The site on this tetratricopeptide repeat protein from Bacillota posed a problem of mixed chemistry. Its helices set acidic and basic side chains beside hydrophobic ones, and a short connecting loop exposed backbone groups available for hydrogen bonding. An antibody Fv had to accommodate them all.

Target sequence: MMDNKPMKAIANFETCYQIALKNGQYDRAIFVLKQLNELYLDHGLQNKLKKVKELQENFYKMSYANQIIEDIGLKLN

Starting Fv: VH: EVQLVQSGAEVKKPGASVKVSCKASGYTITSHMMHWVRQAPGQGLEWIGGINAGRGVTIYRRKFQGRVTMTADTSTSTVYMELSSLRSEDTAVYYCARLSQEYFDYWGQGTLVTVSS VL: DVQVTQSPSSLSASVGDRVTITCRSSQSLSDIFSSNDLSWYLHKPGKAPQLLIYEASKRASGVPDRFSGSGSGTDFTLTISSLQPEDFATYYCMQSAELPFTFGQGTKVEIK

Backbone model:
Amino acid sequence: MMDNKPMKAIANFETCYQIALKNGQYDRAIFVLKQLNELYLDHGLQNKLKKVKELQENFYKMSYANQIIEDIGLKLN
Amino acid sequence: EVQLVQSGAEVKKPGASVKVSCKASGYTITSHMMHWVRQAPGQGLEWIGGINAGRGVTIYRRKFQGRVTMTADTSTSTVYMELSSLRSEDTAVYYCARLSQEYFDYWGQGTLVTVSS
Amino acid sequence: DVQVTQSPSSLSASVGDRVTITCRSSQSLSDIFSSNDLSWYLHKPGKAPQLLIYEASKRASGVPDRFSGSGSGTDFTLTISSLQPEDFATYYCMQSAELPFTFGQGTKVEIK
């Protein structure tokens, strides 16, 4: 009974991620990736775990680049 | 090298239980999930479930839920699958298989379980 | 559950023949990372299954280059470019995009 919920949870969160990306909801996409990280870890999905960590790093890099652009804009004003 | 060595063939009566072992060498069993797959005579391969010994997680295919239990003993590097309330349709060769990167890279030699009256 | 269906169920072929086996999934096997979670296995009676192809198209270590995999989404193909005597076996595809993992019903390749 309890074991079936993780199977559906992975598929549901992957769908949520795709929808969030399609709608430009990047904060939601990042949240869903955190949930997927734990599910992949629990189910031994090592390749997916490596790939989700790479995606998280890419989002972090985007956020850092945006902060630098804002800082440059403030100084030029 | 990775090797998976399973326990020997079993003959059981309907209603009994069977516990098949899978001893792993060449890697640490907490680093990968171990899954179980069976093949009944004249049939294809059927996934039963898996155990993540490192995280304490088990996943069972719905048709086996309530009849199957998977456990691991890290001190002996051995994974077990116990199937209860055996029926004649449970007659099959049972394989353990290591999950790596979403595919089964190493398999045990198989354990024939025969359920007959 | 995701269903995977192989075609044909069996075939007869001669050594040297090109053999093609297809696997079709009831839903896309592409994950959110654009990888296809489909693998191919060879199985001979009395022996353990052997991994041939993973991620639809990648050859496992030690598998001869006459074995190749292709396809994406829902349609996948295993090709044996020049059949050898040791290739007479039953072949299975497996999807691992969703739990429960499911296998095709198998394709038996027999000597003509």
């Amino acid at each position: 009974m309890m074991d079936n919920k993780p199977m559906k949870a992975i598929a549901n969160f992957e769908t949520c991620y795709q929808i969030a990306l399609k709608n430009g909801q990047y904060d939601r996409a990042i949240f869903v990736l955190k949930q997927l990280n734990e599910l992949y870890l629990d189910h031994g999905l090592q390749n997916k775990l490596k790939k989700v960590k790479e995606l998280q790093e890419n989002f972090y890099k985007m956020s850092y680049a945006n902060q630098i652009i804002e800082d440059i804009g403030l100084k030029l004003n | 090298e990775v090797q998976l060595v399973q326990s020997g063939a079993e003959v059981k009566k309907p209603g009994a239980s069977v516990k098949v072992s899978c001893k792993a060498s060449g890697y640490t069993i907490t680093s990968h999930m171990m899954h179980w797959v069976r093949q009944a005579p004249g049939q294809g391969l059927e996934w039963i479930g898996g155990i993540n010994a490192g995280r304490g997680v088990t996943i069972y295919r719905r048709k086996f839920q309530g009849r199957v239990t998977m456990t691991a003993d890290t001190s002996t590097s051995t994974v077990y699958m116990e199937l209860s309330s055996l029926r004649s349709e449970d007659t099959a060769v049972y394989y353990c298989a290591r999950l790596s990167q979403e595919y089964f890279d190493y398999w045990g030699q198989g354990t024939l379980v025969t359920v007959s009256s | 559950d995701v269903q995977v269906t192989q075609s044909p169920s069996s075939l007869s072929a001669s050594v040297g023949d090109r053999v093609t086996i297809t696997c079709r999934s009831s839903q896309s096997l592409s994950d959110i990372f654009s990888s296809n979670d489909l693998s191919w296995y060879l199985h001979k009676p009395g022996k353990a299954p052997q991994l041939l192809i993973y991620e639809a198209s990648k050859r496992a270590s030690g598998v001869p280059d006459r074995f190749s995999g292709s396809g994406s989404g829902t349609d996948f193909t295993l090709t044996i470019s020049s059949l050898q005597p040791e290739d007479f076996a039953t072949y299975y595809c497996m999807q691992s995009a969703e739990l429960p993992f499911t296998f095709g019903q198998g394709t038996k390749v027999e000597i003509k």

All structures were computed, and every verdict on binding came from a prediction about the interface rather than a measurement. Numbering is sequential along each chain. Antibody residues are marked heavy or light, and unmarked residues are the target's. Each step was compared with the working design, the best so far, and its swaps were carried forward only where stated.

## Step 1: Light 33

With light phenylalanine 33 changed to methionine, the antibody was predicted to bind about as before. The ring had lain against target Tyr40, Lys48, Lys51, Val52 and Leu55. Methionine kept the last two and reached Tyr17, suggesting that a flexible hydrophobic chain could substitute. Phenylalanine stayed.

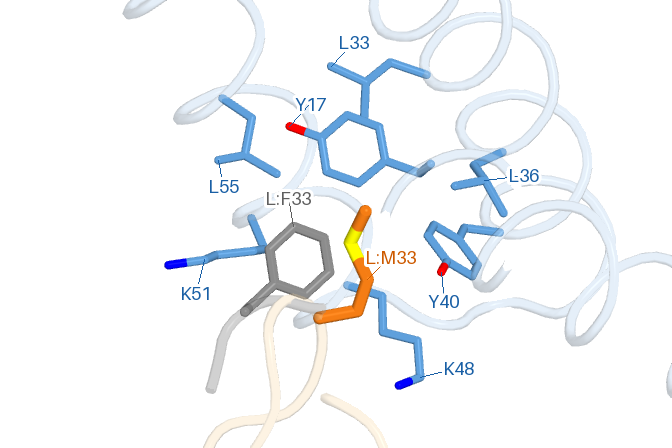
Light phenylalanine 33 (old, gray) to methionine (new, orange), with target residues in blue, including Tyr17, Tyr40 and Leu55. These views use one predicted model apiece and draw its polar contacts as dashes; only those that persist from model to model count as bonds in the text.

## Step 2: Heavy 52

The computed effect of heavy asparagine 52 to arginine was a large reduction in binding. Asparagine had hydrogen-bonded to the backbone of target Leu41 and Asp42. The variant could not be placed reliably, but arginine was probably too long for that role.

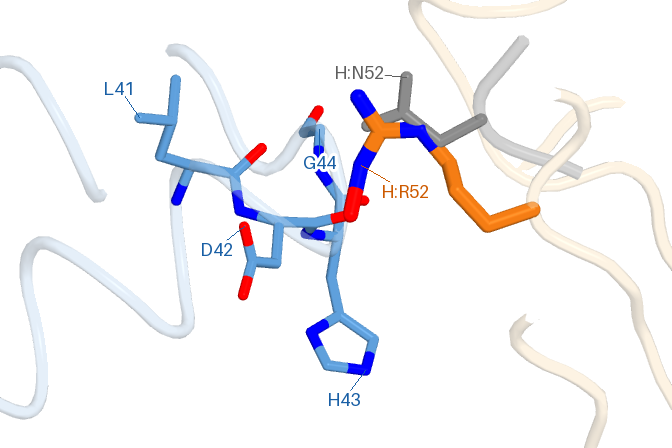
Heavy asparagine 52 to arginine, with target Leu41, Asp42, His43 and Gly44.

## Step 3: Heavy 100

Swapping heavy serine 100 to alanine loosened the predicted grip. Serine had only grazed target Gln46, and the variant's position was uncertain, so the contacts left the loss unexplained.

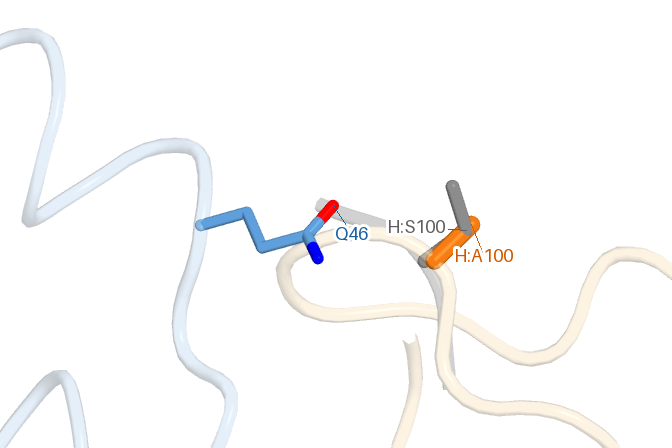
Heavy serine 100 to alanine, with target Gln46.

## Step 4: Heavy 57

Once heavy valine 57 went to serine, the antibody was expected to bind far more loosely. Valine had rested against target Asp42. No dependable arrangement emerged for the smaller, polar serine, which may have supplied too little packing surface.

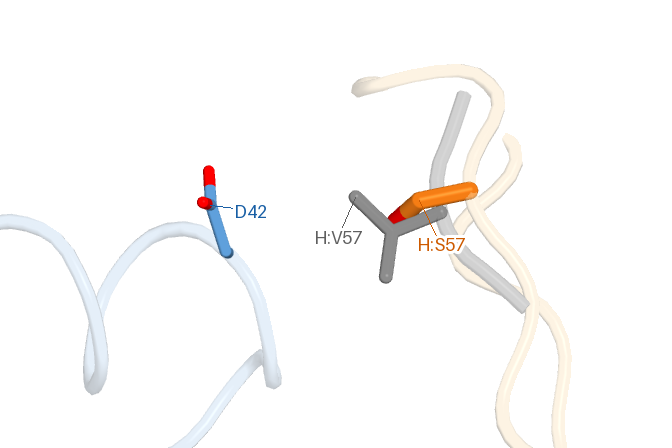
Heavy valine 57 to serine, overlaid on the earlier pose, with target Asp42.

## Step 5: Light 98

Changing light glutamate 98 to lysine improved predicted binding. Glutamate had touched target Ala11, whereas lysine formed a salt bridge with Glu14. That pairing apparently outweighed the like charge of nearby Lys48, and lysine entered the working design.

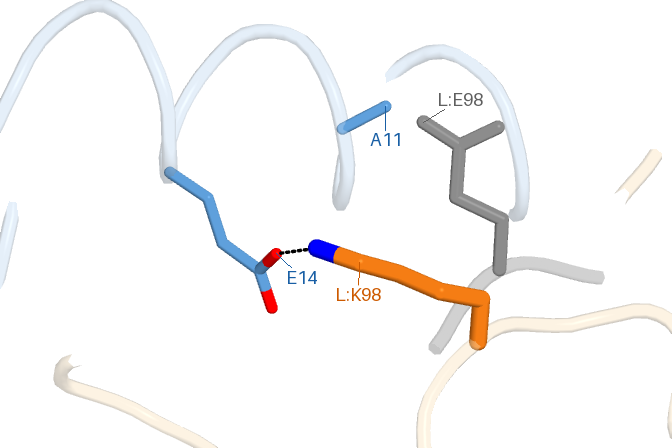
Light glutamate 98 to lysine, with target Ala11 and Glu14.

## Step 6: Light 33

Swapping light phenylalanine 33 to lysine greatly weakened the modelled hold. In the working design, the ring's neighbours included target Tyr17, Leu33, Leu36, Tyr40, Val52 and Leu55. The variant gave no trustworthy structure, but burying a charge in that hydrophobic patch was probably costly.

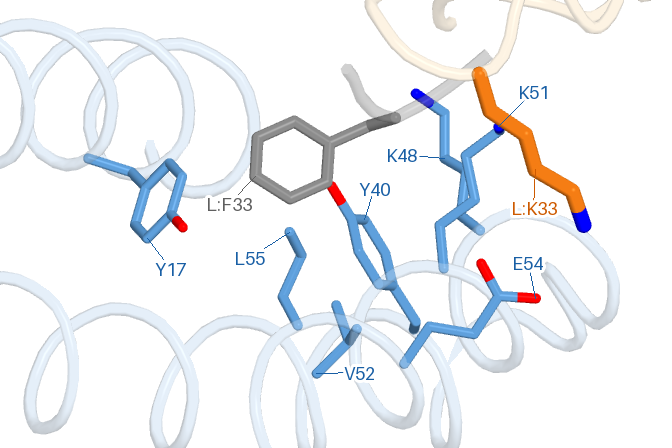
Light phenylalanine 33 to lysine, overlaid on the earlier pose, with target Tyr17, Tyr40, Val52 and Leu55.

## Step 7: Heavy 55 and light 33

With heavy arginine 55 changed to lysine and light phenylalanine 33 to leucine, predicted binding became much looser. Arginine had formed salt bridges with target Glu38 and Asp42, while phenylalanine covered the hydrophobic patch. Lysine offered fewer hydrogen-bond donors and leucine less surface, but the new contacts were uncertain and neither swap could be singled out.

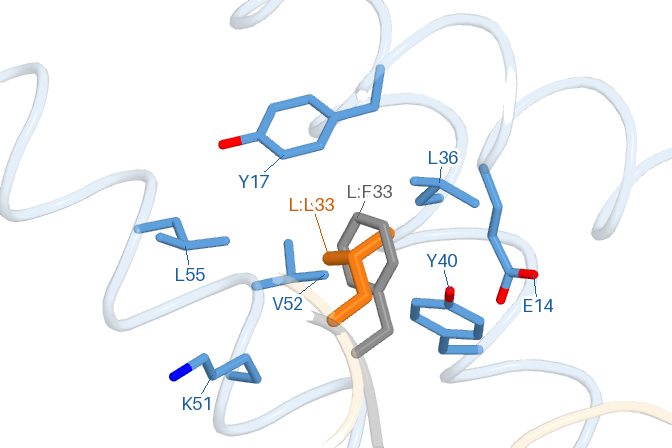
Light phenylalanine 33 to leucine, with target Tyr17, Leu36, Tyr40 and Leu55.

## Step 8: Heavy 57

The effect of heavy valine 57 to glutamine was a steep fall in computed binding. Glutamine still met target Asp42, but both it and heavy Ile59 lost contact with His43. Together with the serine result, this suggested a preference for a compact, nonpolar side chain.

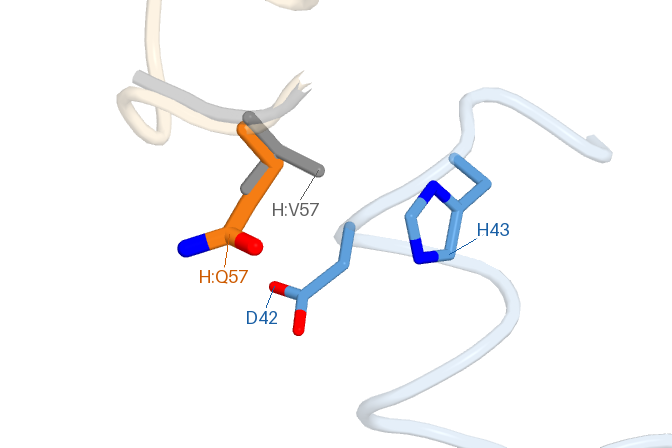
Heavy valine 57 to glutamine, with target Asp42 and His43.

## Step 9: Light 32 and 98

Swapping light isoleucine 32 to tyrosine and light lysine 98 to arginine left the predicted grip about the same. Tyrosine extended the contact with target Tyr17 to Gln18 and Leu21, while arginine lost the bridge to Glu14. Gain and loss may have cancelled, and neither swap was kept.

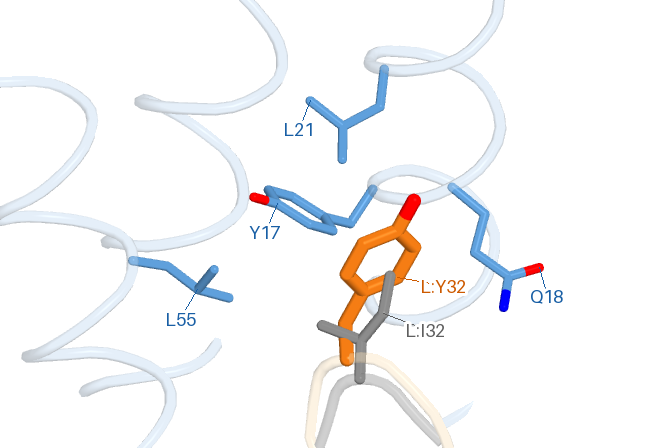
Light isoleucine 32 to tyrosine, with target Tyr17, Gln18, Leu21 and Leu55.

## Step 10: Light 96

Once light serine 96 went to alanine, the antibody was predicted to bind more tightly. Neither residue touched the target consistently. Elsewhere, light Ile32 reached Gln18 and heavy Gln101 lost a hydrogen bond to Gln46, which offered no clear explanation. Alanine was retained.

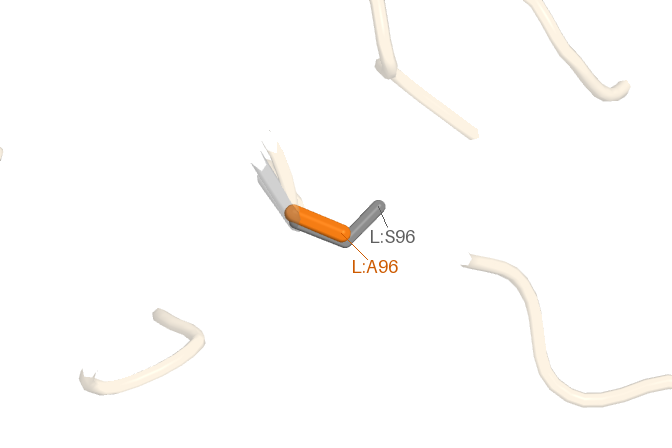
Light serine 96 to alanine, with no target residue near enough to show.

## Step 11: Heavy 102 and 104

The joint effect of heavy glutamate 102 to glutamine and heavy phenylalanine 104 to tyrosine was better computed binding. Like glutamate, glutamine lay against target Leu45 and Asn47 and bonded to the backbone of Asn47 and Lys48, so the charge seemed dispensable. Neither ring at heavy 104 made lasting target contact. Both swaps were kept, their separate contributions unknown.

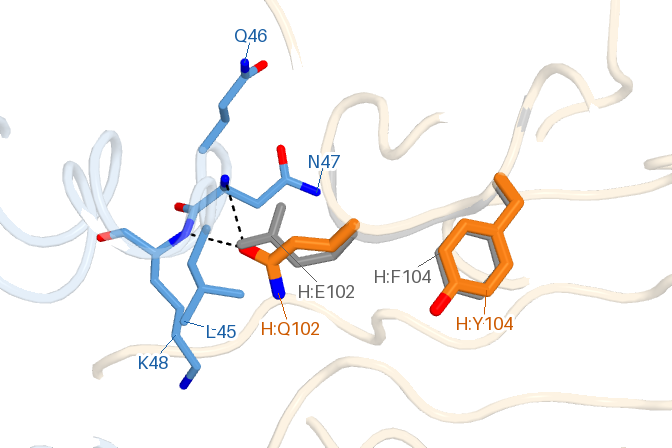
Heavy glutamate 102 to glutamine and phenylalanine 104 to tyrosine, with target Leu45 through Lys48.

## Step 12: Light 31 and 34

Changing light aspartate 31 to serine and light serine 34 to leucine sharply loosened the modelled grip. An acid near target Glu14 disappeared, but so did light Ser34's hydrogen bond to Lys48 and light Lys98's bridge to Glu14. The new residues merely brushed the target, so the lost polar pairings plausibly dominated.

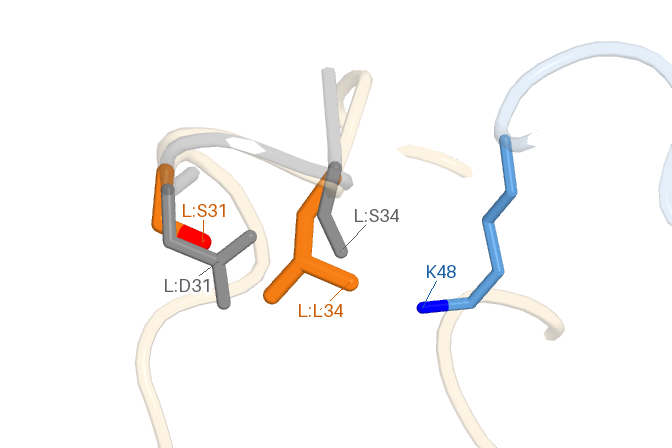
Light aspartate 31 to serine and serine 34 to leucine, with target Lys48.

## Step 13: Heavy 58 and 102, light 98

With heavy threonine 58 changed to isoleucine, heavy glutamine 102 to aspartate and light lysine 98 to glutamate, expected binding was far weaker. No reliable complex emerged. Threonine had scarcely met target His43, aspartate may have been too short to reach the Asn47 and Lys48 backbone, and glutamate could not pair with Glu14. The blame could not be apportioned.

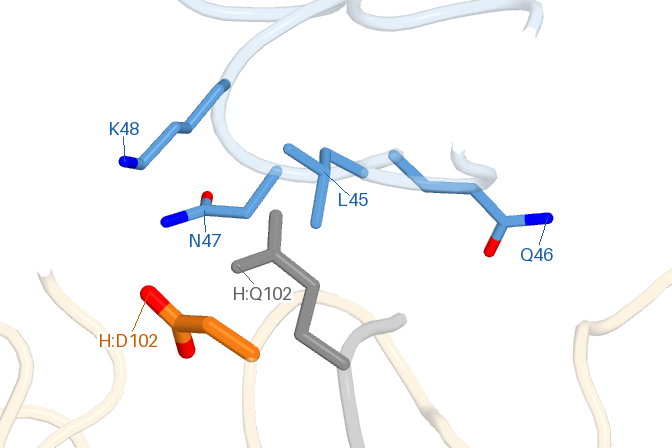
Heavy glutamine 102 to aspartate, with target Leu45 through Lys48.

## Step 14: Heavy 99

The predicted effect of heavy leucine 99 to tryptophan was a large loss of binding. Tryptophan kept leucine's contact with target Gly44 and added a hydrogen bond to its backbone. However, heavy Gln101 and Gln102 lost their bonds to Asn47, and the latter left Leu45, suggesting that the bulky ring displaced its own loop.

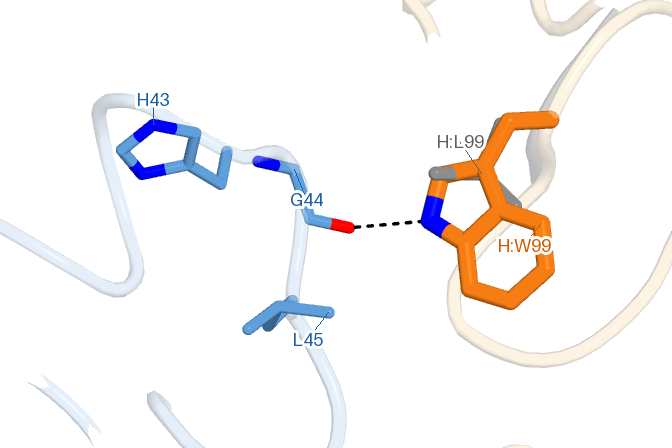
Heavy leucine 99 to tryptophan, with target His43, Gly44 and Leu45.

## Step 15: Heavy 102

Swapping heavy glutamine 102 to tryptophan greatly slackened the computed hold. Tryptophan still touched target Asn47 but gave up Leu45 and both bonds to the target backbone. Heavy Gln101 and light Glu55 also lost hydrogen bonds to Asn47, as though the indole had crowded a polar network.

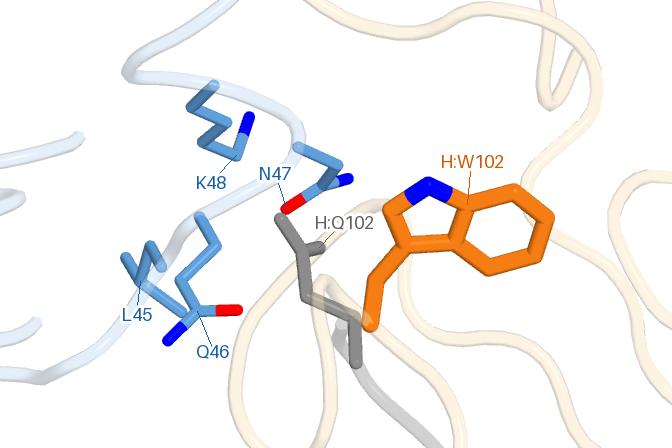
Heavy glutamine 102 to tryptophan, with target Leu45 through Lys48.

## Step 16: Heavy 103, light 30 and 99

Once heavy tyrosine 103 went to lysine, light serine 30 to isoleucine and light leucine 99 to tyrosine, predicted binding tightened. The first two positions had no persistent target contact before or after. Light Tyr99 preserved leucine's contact with target Met7, added His43 and Leu45, and hydrogen-bonded to the His43 backbone. That offered a possible explanation, although no swap was tested alone. All three were kept.

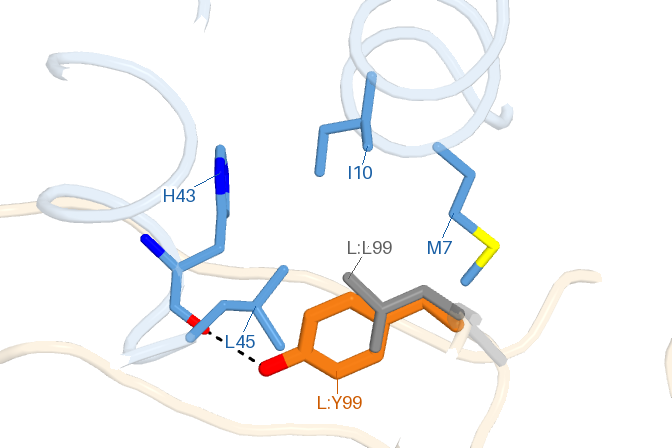
Light leucine 99 to tyrosine, with target Met7, Ile10, His43 and Leu45.

## What the predictions favored

The best design combined the swaps from steps 5, 10, 11 and 16. It was predicted to bind far better than the starting Fv, through a confidently modelled interface.

Final Fv: VH: EVQLVQSGAEVKKPGASVKVSCKASGYTITSHMMHWVRQAPGQGLEWIGGINAGRGVTIYRRKFQGRVTMTADTSTSTVYMELSSLRSEDTAVYYCARLSQQKYDYWGQGTLVTVSS VL: DVQVTQSPSSLSASVGDRVTITCRSSQSLIDIFSSNDLSWYLHKPGKAPQLLIYEASKRASGVPDRFSGSGSGTDFTLTISSLQPEDFATYYCMQAAKYPFTFGQGTKVEIK

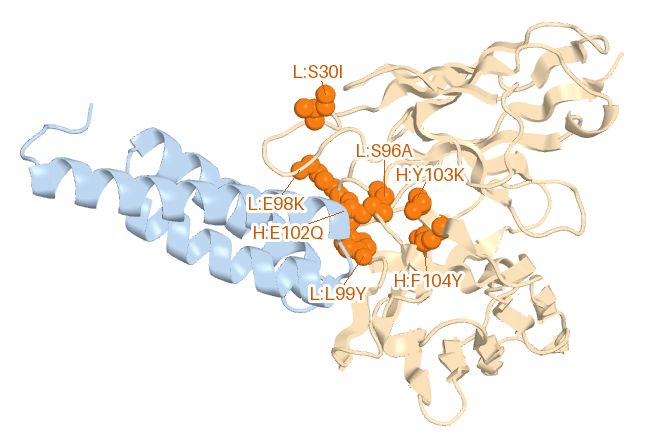
The final complex, with the target pale blue, the antibody pale orange and the altered side chains as orange spheres.

On the light chain, the predictions favored phenylalanine or methionine at 33 against the target's hydrophobic patch, and lysine at 98 opposite Glu14. The best design also used light Ser34 to bond with Lys48 and light Tyr99 to span Met7, His43 and Leu45, with alanine at light 96 apparently helping indirectly.

On the heavy chain, they favored a short amide at 52 for the target backbone, compact nonpolar valine at 57, and leucine over tryptophan at 99. Heavy Arg55 paired with Glu38 and Asp42, while heavy Gln102 held the backbone of Asn47 and Lys48.

The changes to avoid, by these predictions, were a positive charge at light 33, polar residues at heavy 57, and added bulk at heavy 52, 99 or 102, where close hydrogen bonding around the target's loop seemed to leave little room.